The target is a response regulator from Sphingomonas.

Target sequence: MATAKLLIVDDNAIVRQMIACLARELGMSVIEAASVDAARAWLAGGDVDVLLCDDDLGAGLSGVEFIVSDTMQMPATIVLMSGNPKPNGLQEGIRYLCKPFTIRQLEIELLPYPSRSDSAPGIPKSVMI

Starting minibinder: QVNVFDVQAVPSARDGRRLARVAGRVLRQLVRKGAPEETVRSAAYNTRRDEEAARELARKRAQ

Computed backbone of the complex, before any changes:
């Protein structure tokens, strides 16, 4: 199987690069976007497996607003990170990371569930707990 | 968008050292790329804090 491709959308360069380093250690291929516009350009290419999006993107759309406005282009796995508790009305299927979180919490939420029982070379089962 | 990783809730000393190592790598990358001074100062602060948290976890393990 091909390496899972992660798109990280966060305007904070430090946070974005730290997560990119950690995701690459999991064996993921990582694309970084500092804005909604950059993220849309990458999603239009249709080669993203996992979206990790910060809800606080500064001015303009929030992460949740971005995700719901572009649902047809979204990958199967969507993770929203936020400093707020998970809202009760969050769309089913969106994974949620409440800040602050641990490395383990991040790694658990980034792992796509296989749609078949194939072996996936990107993320070995031994890193899941 | 401040600190997304909870250094006080890192589950092990190994994870604390890993976070500190990654923070240091990001700091060095930002310096090499000529990132704005404010960004470099923030990354340096985060690296120091993560290193201190890793040392504290190591002390707790020794108790």

All structures and changes in binding described here come from computation, not from measurement.

Step 1 makes the substitution N46Q in the binder's second helix, where N46 only grazes target I14. Should the binder carry N46Q, its predicted affinity will fall sharply. The variant has no reliable placement on the target, and so faint an original contact does not explain why.

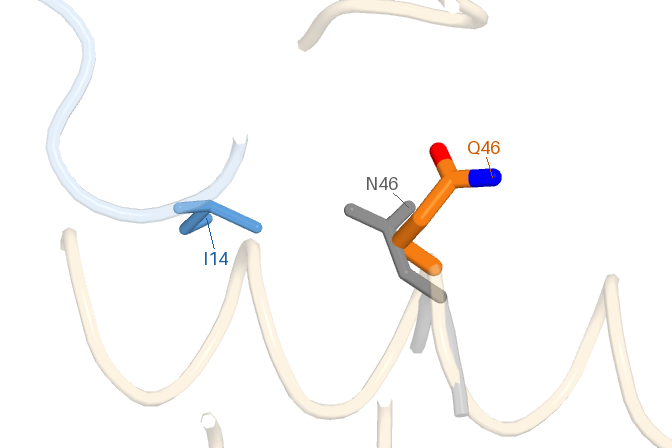
N46Q beside target I14, with the old side chain in gray, the new one in orange and the target's residues in blue. Only one of the repeated predictions is pictured each time, with dashes for its possible hydrogen bonds; only those that persist from model to model count as bonds in the text.

Step 2 tries K33Q in the binder's first helix, where K33 has no lasting contact with the target. Per the model, K33Q probably boosts affinity. Binder Q33 and Q29 both gain hydrogen bonds to target Q17, which likely outweigh the contact lost between binder F5 and target T102. This variant becomes the current lead.

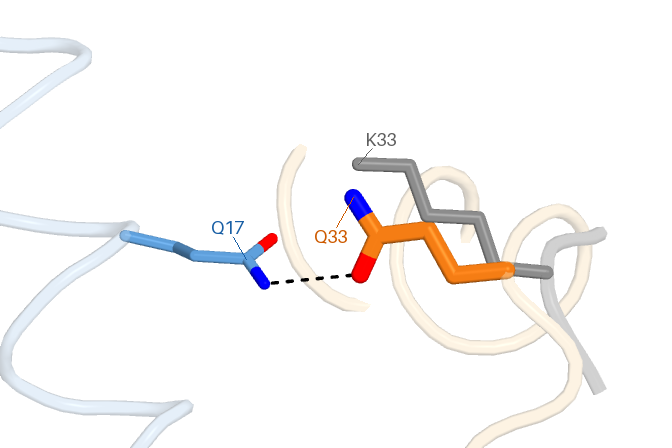
K33Q with target Q17.

Step 3 pairs L19P and R21P in the first helix. Binder L19 rests against target M18 and I103, and R21 forms a salt bridge with target E25. Introduced into this binder, the pair is a major setback for predicted binding. No dependable complex emerges, plausibly because prolines disrupt the helix as well as removing both side chains' contacts.

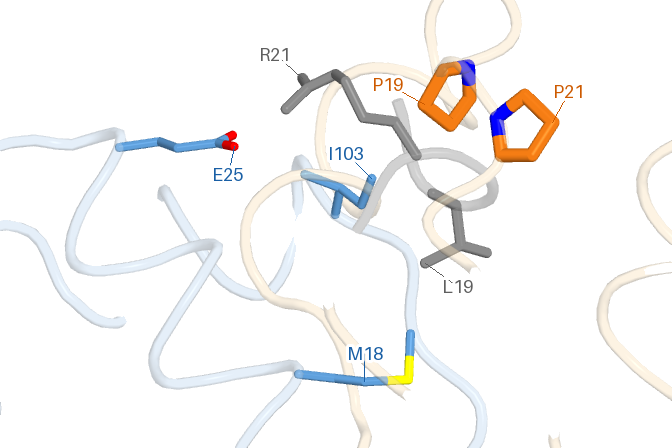
L19P and R21P overlaid on the earlier pose, with target M18, E25 and I103.

Step 4 places Q8F in the binder's N-terminal loop, where Q8 has no steady partner on the target. The thing to know about Q8F here is that it weakens the modelled interaction. F8 reaches target M18, L22 and F101, but the binder shifts: its V7 takes over from V4 both the contact with target V15 and the backbone hydrogen bond to target F101. The rearrangement may cost more than the ring gains, and the current lead stays.

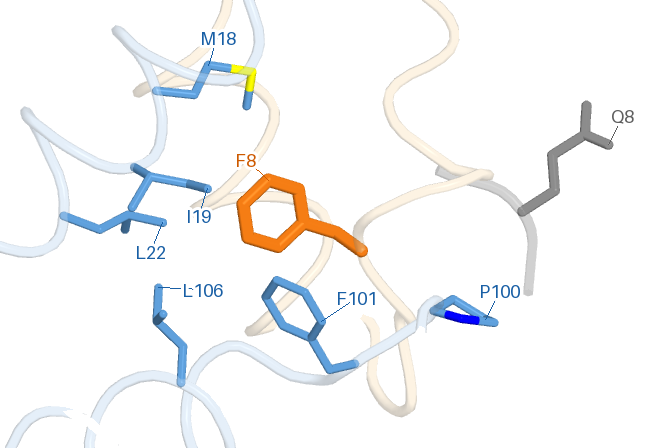
Q8F with target M18, I19, L22, P100, F101 and L106, the old binder overlaid on the new pose.

Step 5 tests L30H in the first helix, where L30 brushes target A13, I14 and Q17. Should the binder carry L30H, its affinity is expected to drop steeply. The model finds no convincing bound arrangement. A polar ring may fit poorly where leucine sat at the edge of the interface.

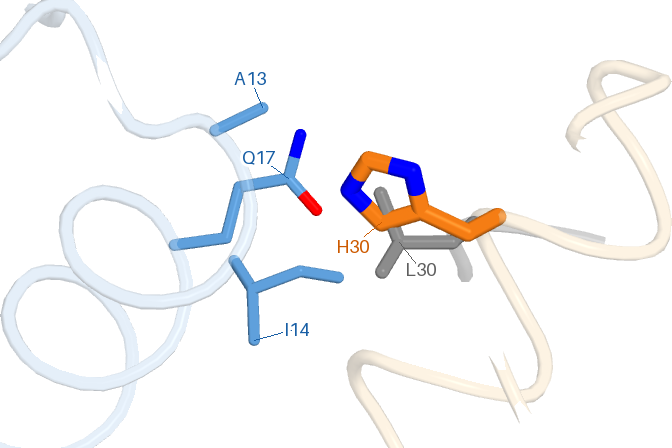
L30H with target A13, I14 and Q17.

Step 6 combines R25H and Q29M in the first helix. Binder R25 touches target C21 and forms a salt bridge with target E25, while Q29 hydrogen-bonds to target Q17. Per the model, the pair probably lowers affinity a great deal. H25 and M29 still touch target C21 and Q17, respectively, but both polar links are gone. That is the likely cost, though neither substitution can be blamed alone.

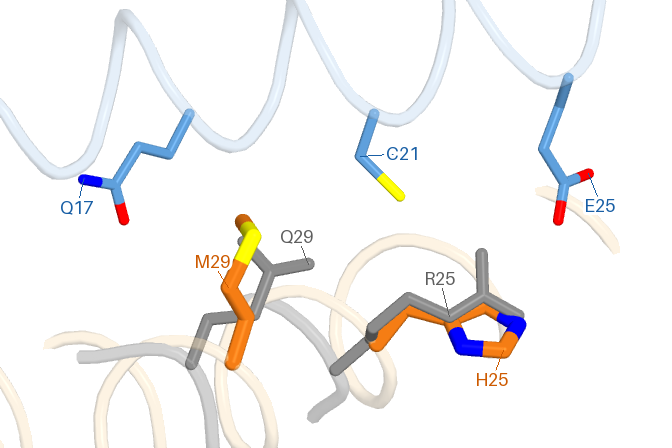
R25H and Q29M with target Q17, C21 and E25.

Step 7 makes R21N and A43L. Binder R21 pairs with target E25, and A43, in the second helix, sits against target I14. Introduced together, they are a large setback for computed binding. The variant cannot be placed with confidence, perhaps because the salt bridge is lost, because leucine crowds target I14, or both.

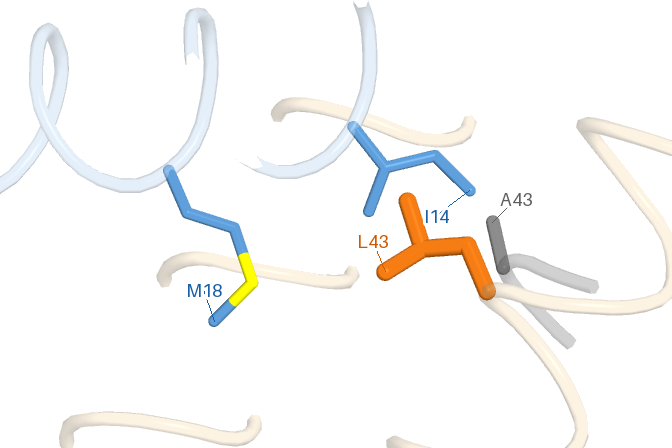
A43L overlaid on the earlier pose, with target I14 and M18.

Step 8 joins Q8F in the loop with R61E near the end of the second helix. Neither old residue touches the target consistently. The thing to know about this pair is that it greatly strengthens the predicted interaction. F8 settles among hydrophobic target residues M18, I19, L22 and F101. Binder V2 gains target N12, and binder V7 replaces V4 against target V15 and K99. Since Q8F alone fared worse, R61E matters in this combination, yet E61 has no steady target contact to explain it. An indirect effect through charge or the binder's fold is possible. Both substitutions join K33Q in the current lead.

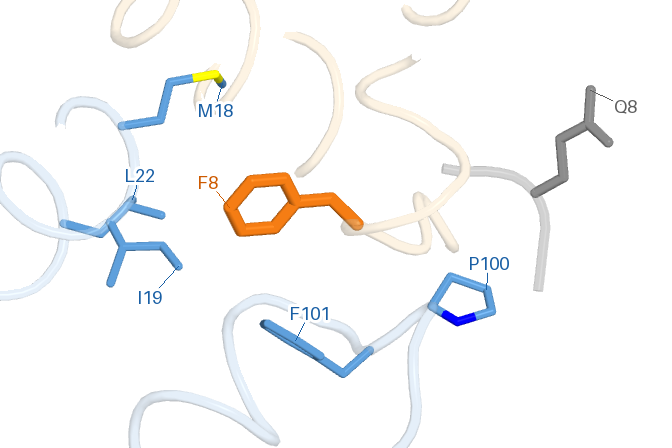
Q8F with target M18, I19, L22, P100 and F101, the old binder overlaid on the new pose.

Step 9 tries R25L, replacing the arginine that lies against target C21 and pairs with target E25. Should the binder carry R25L, its predicted affinity will hold roughly steady. L25 merely skims target C21, so this salt bridge seems dispensable in the current lead. The substitution is not kept.

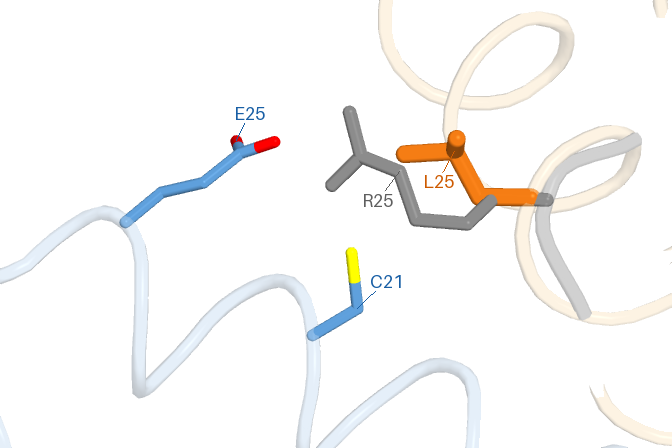
R25L with target C21 and E25.

Step 10 puts D50P in the second helix, where D50 grazes target M18. Per the model, D50P probably does little to affinity. P50 has no stable target contact, and the interface apparently tolerates whatever proline does to the helix here. The current lead is unchanged.

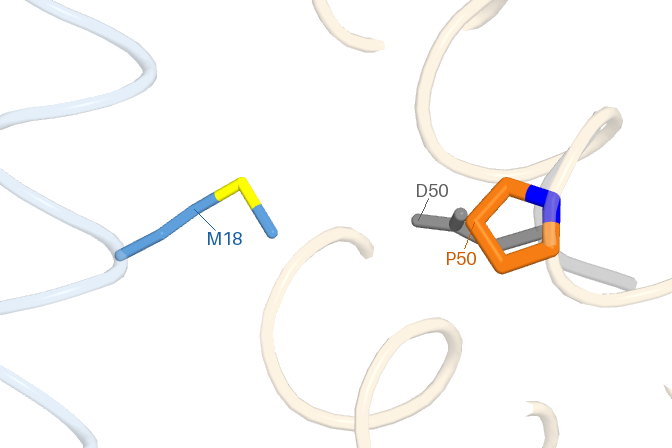
D50P with target M18.

Step 11 tests L30R, at the leucine lightly touching target A13, I14 and Q17. Introduced into this binder, L30R is a severe setback for modelled binding. R30 presses on target I14 and Q17, but binder Q33 loses its hydrogen bond to target Q17, and binder T39 and F8 lose target I14 and I19, respectively. As with histidine, a larger polar side chain seems to fit badly here.

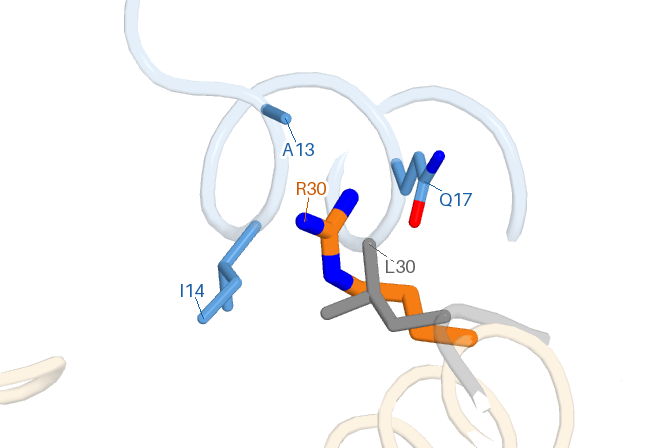
L30R with target A13, I14 and Q17.

Step 12 pairs R18W and V22W in the first helix. Binder R18 forms salt bridges with target E25 and E107 and touches target I103, while V22 nestles against target M18, C21 and L22. The thing to know about this pair is that it markedly weakens the computed interaction. W18 keeps only target I103. W22 retains the valine's contacts and adds target I103 and a hydrogen bond to target E25, but binder F8 loses target L22. Two bulky rings may overcrowd the patch.

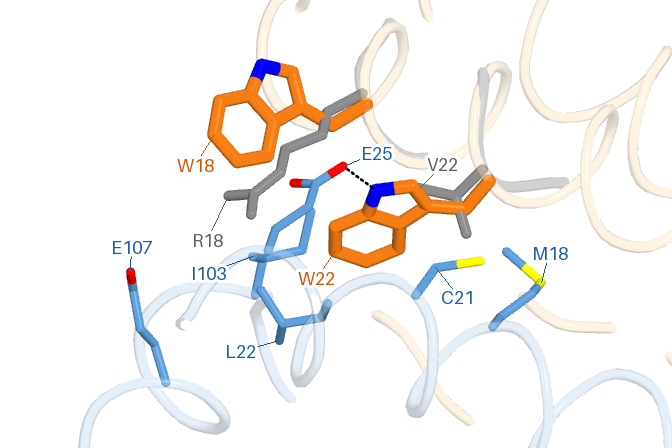
R18W and V22W with target M18, C21, L22, E25, I103 and E107.

Step 13 combines R18A and A23V in the same helix. Binder R18 engages target E25, E107 and I103, and A23 meets target M18. Should the binder carry both, its predicted affinity will fall a long way. A18 scarcely reaches target I103 and V23 stays on target M18, while binder F8 and T39 lose target I19 and I14. Lost reach at position 18 or added bulk at 23 could be responsible.

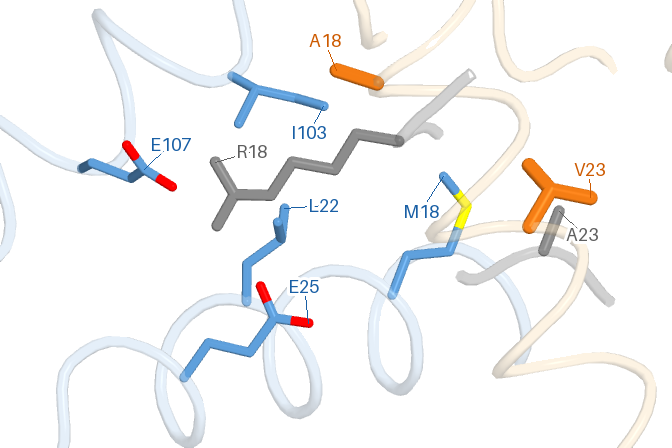
R18A and A23V with target M18, L22, E25, I103 and E107.

Step 14 makes K60R in the second helix, where K60 has no regular contact with the target. Per the model, K60R probably leaves affinity about where it is. R60 finds no partner either, as might be expected of a like-charged swap away from the interface, and it is not carried forward.

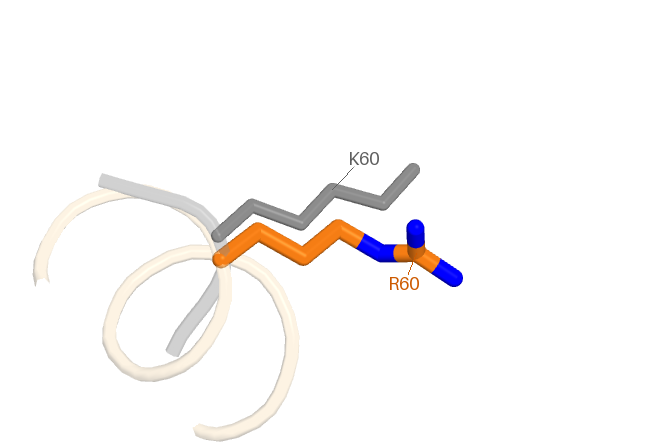
K60R, with no target residue near enough to draw.

Step 15 tries D6S in the loop, where D6 brushes target K99 and P100. Introduced into this binder, D6S is a major setback for predicted binding. S6 makes the same light contacts, but binder V2 loses target N12. The aspartate may help shape the loop or attract target K99, though the contacts alone hardly account for so large a loss.

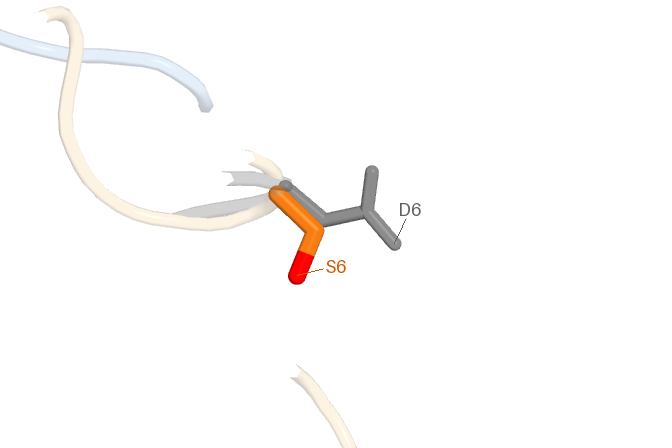
D6S, with no target residue near enough to draw.

Step 16 tests R18Y, at the arginine that bridges target E25 and E107 and leans on target I103. The thing to know about R18Y is that it leaves the modelled interaction largely alone. Y18 lies against target L22, E25 and I103 and hydrogen-bonds to that glutamate, which likely offsets the lost salt bridges. The current lead keeps R18.

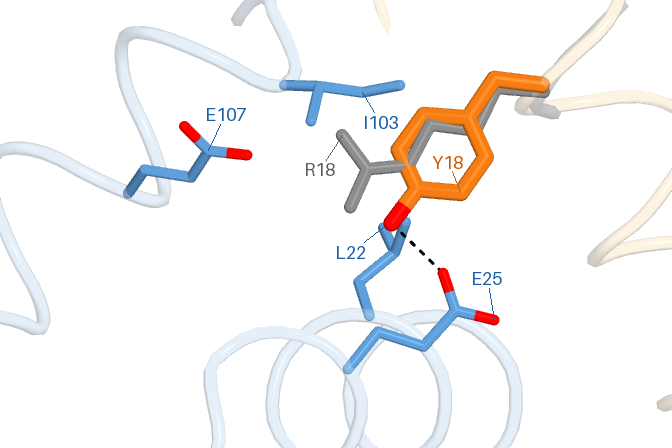
R18Y with target L22, E25, I103 and E107.

Step 17 makes D50L, at the aspartate that grazes target M18. Should the binder carry D50L, its predicted affinity will rise. L50 still only skims target M18, while binder V2 gains target I14. Leucine may suit both the helix and the nearby methionine better than aspartate or proline does, but the contacts do not settle it. The substitution is kept.

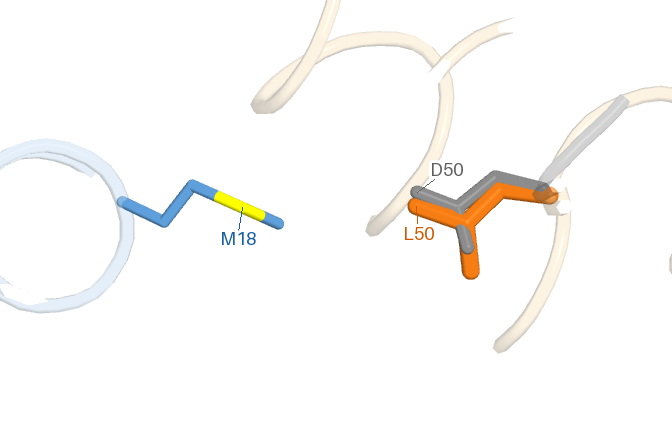
D50L with target M18.

The best design overall carries Q8F, K33Q, D50L and R61E. It is predicted to bind far better than the start, with a confidently modelled interface.

Final sequence: QVNVFDVFAVPSARDGRRLARVAGRVLRQLVRQGAPEETVRSAAYNTRRLEEAARELARKEAQ

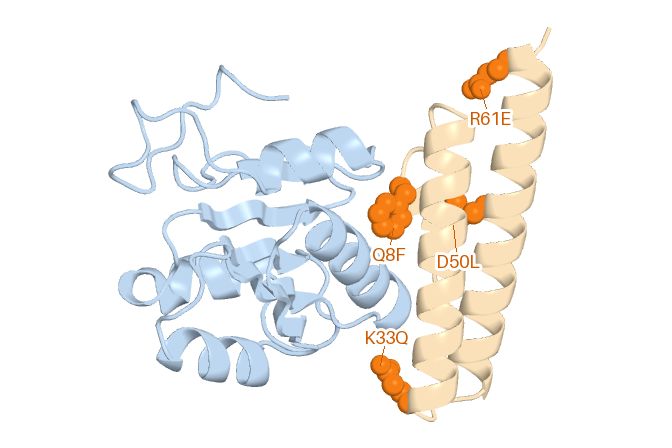
The final complex, with the target in pale blue, the binder in pale orange and the side chains that differ from the start as orange spheres.

The predictions favor a binder that covers the target's hydrophobic patch around M18, I19, L22, F101 and I103. In the binder's loop, that means an aromatic F8, favored only alongside E61, flanked by V7 and A9, whose backbones hydrogen-bond to target F101. The binder's helices add nonpolar L19, V22, A23 and V26 on this patch, with small T39 and A43 against target I14.

At the rim, the model prefers glutamine at binder position 33 for hydrogen bonding to target Q17, and arginine or tyrosine at 18 to reach both target E25 and I103. It also favors binder D6, N46 and L50, despite their slight contacts, and tolerates leucine at 25 and arginine at 60. It argues against histidine or arginine at 30 and, on the evidence of paired substitutions only, against prolines at 19 and 21, extra bulk at 22, 23 or 43, and removing the polar links at 25 and 29 together.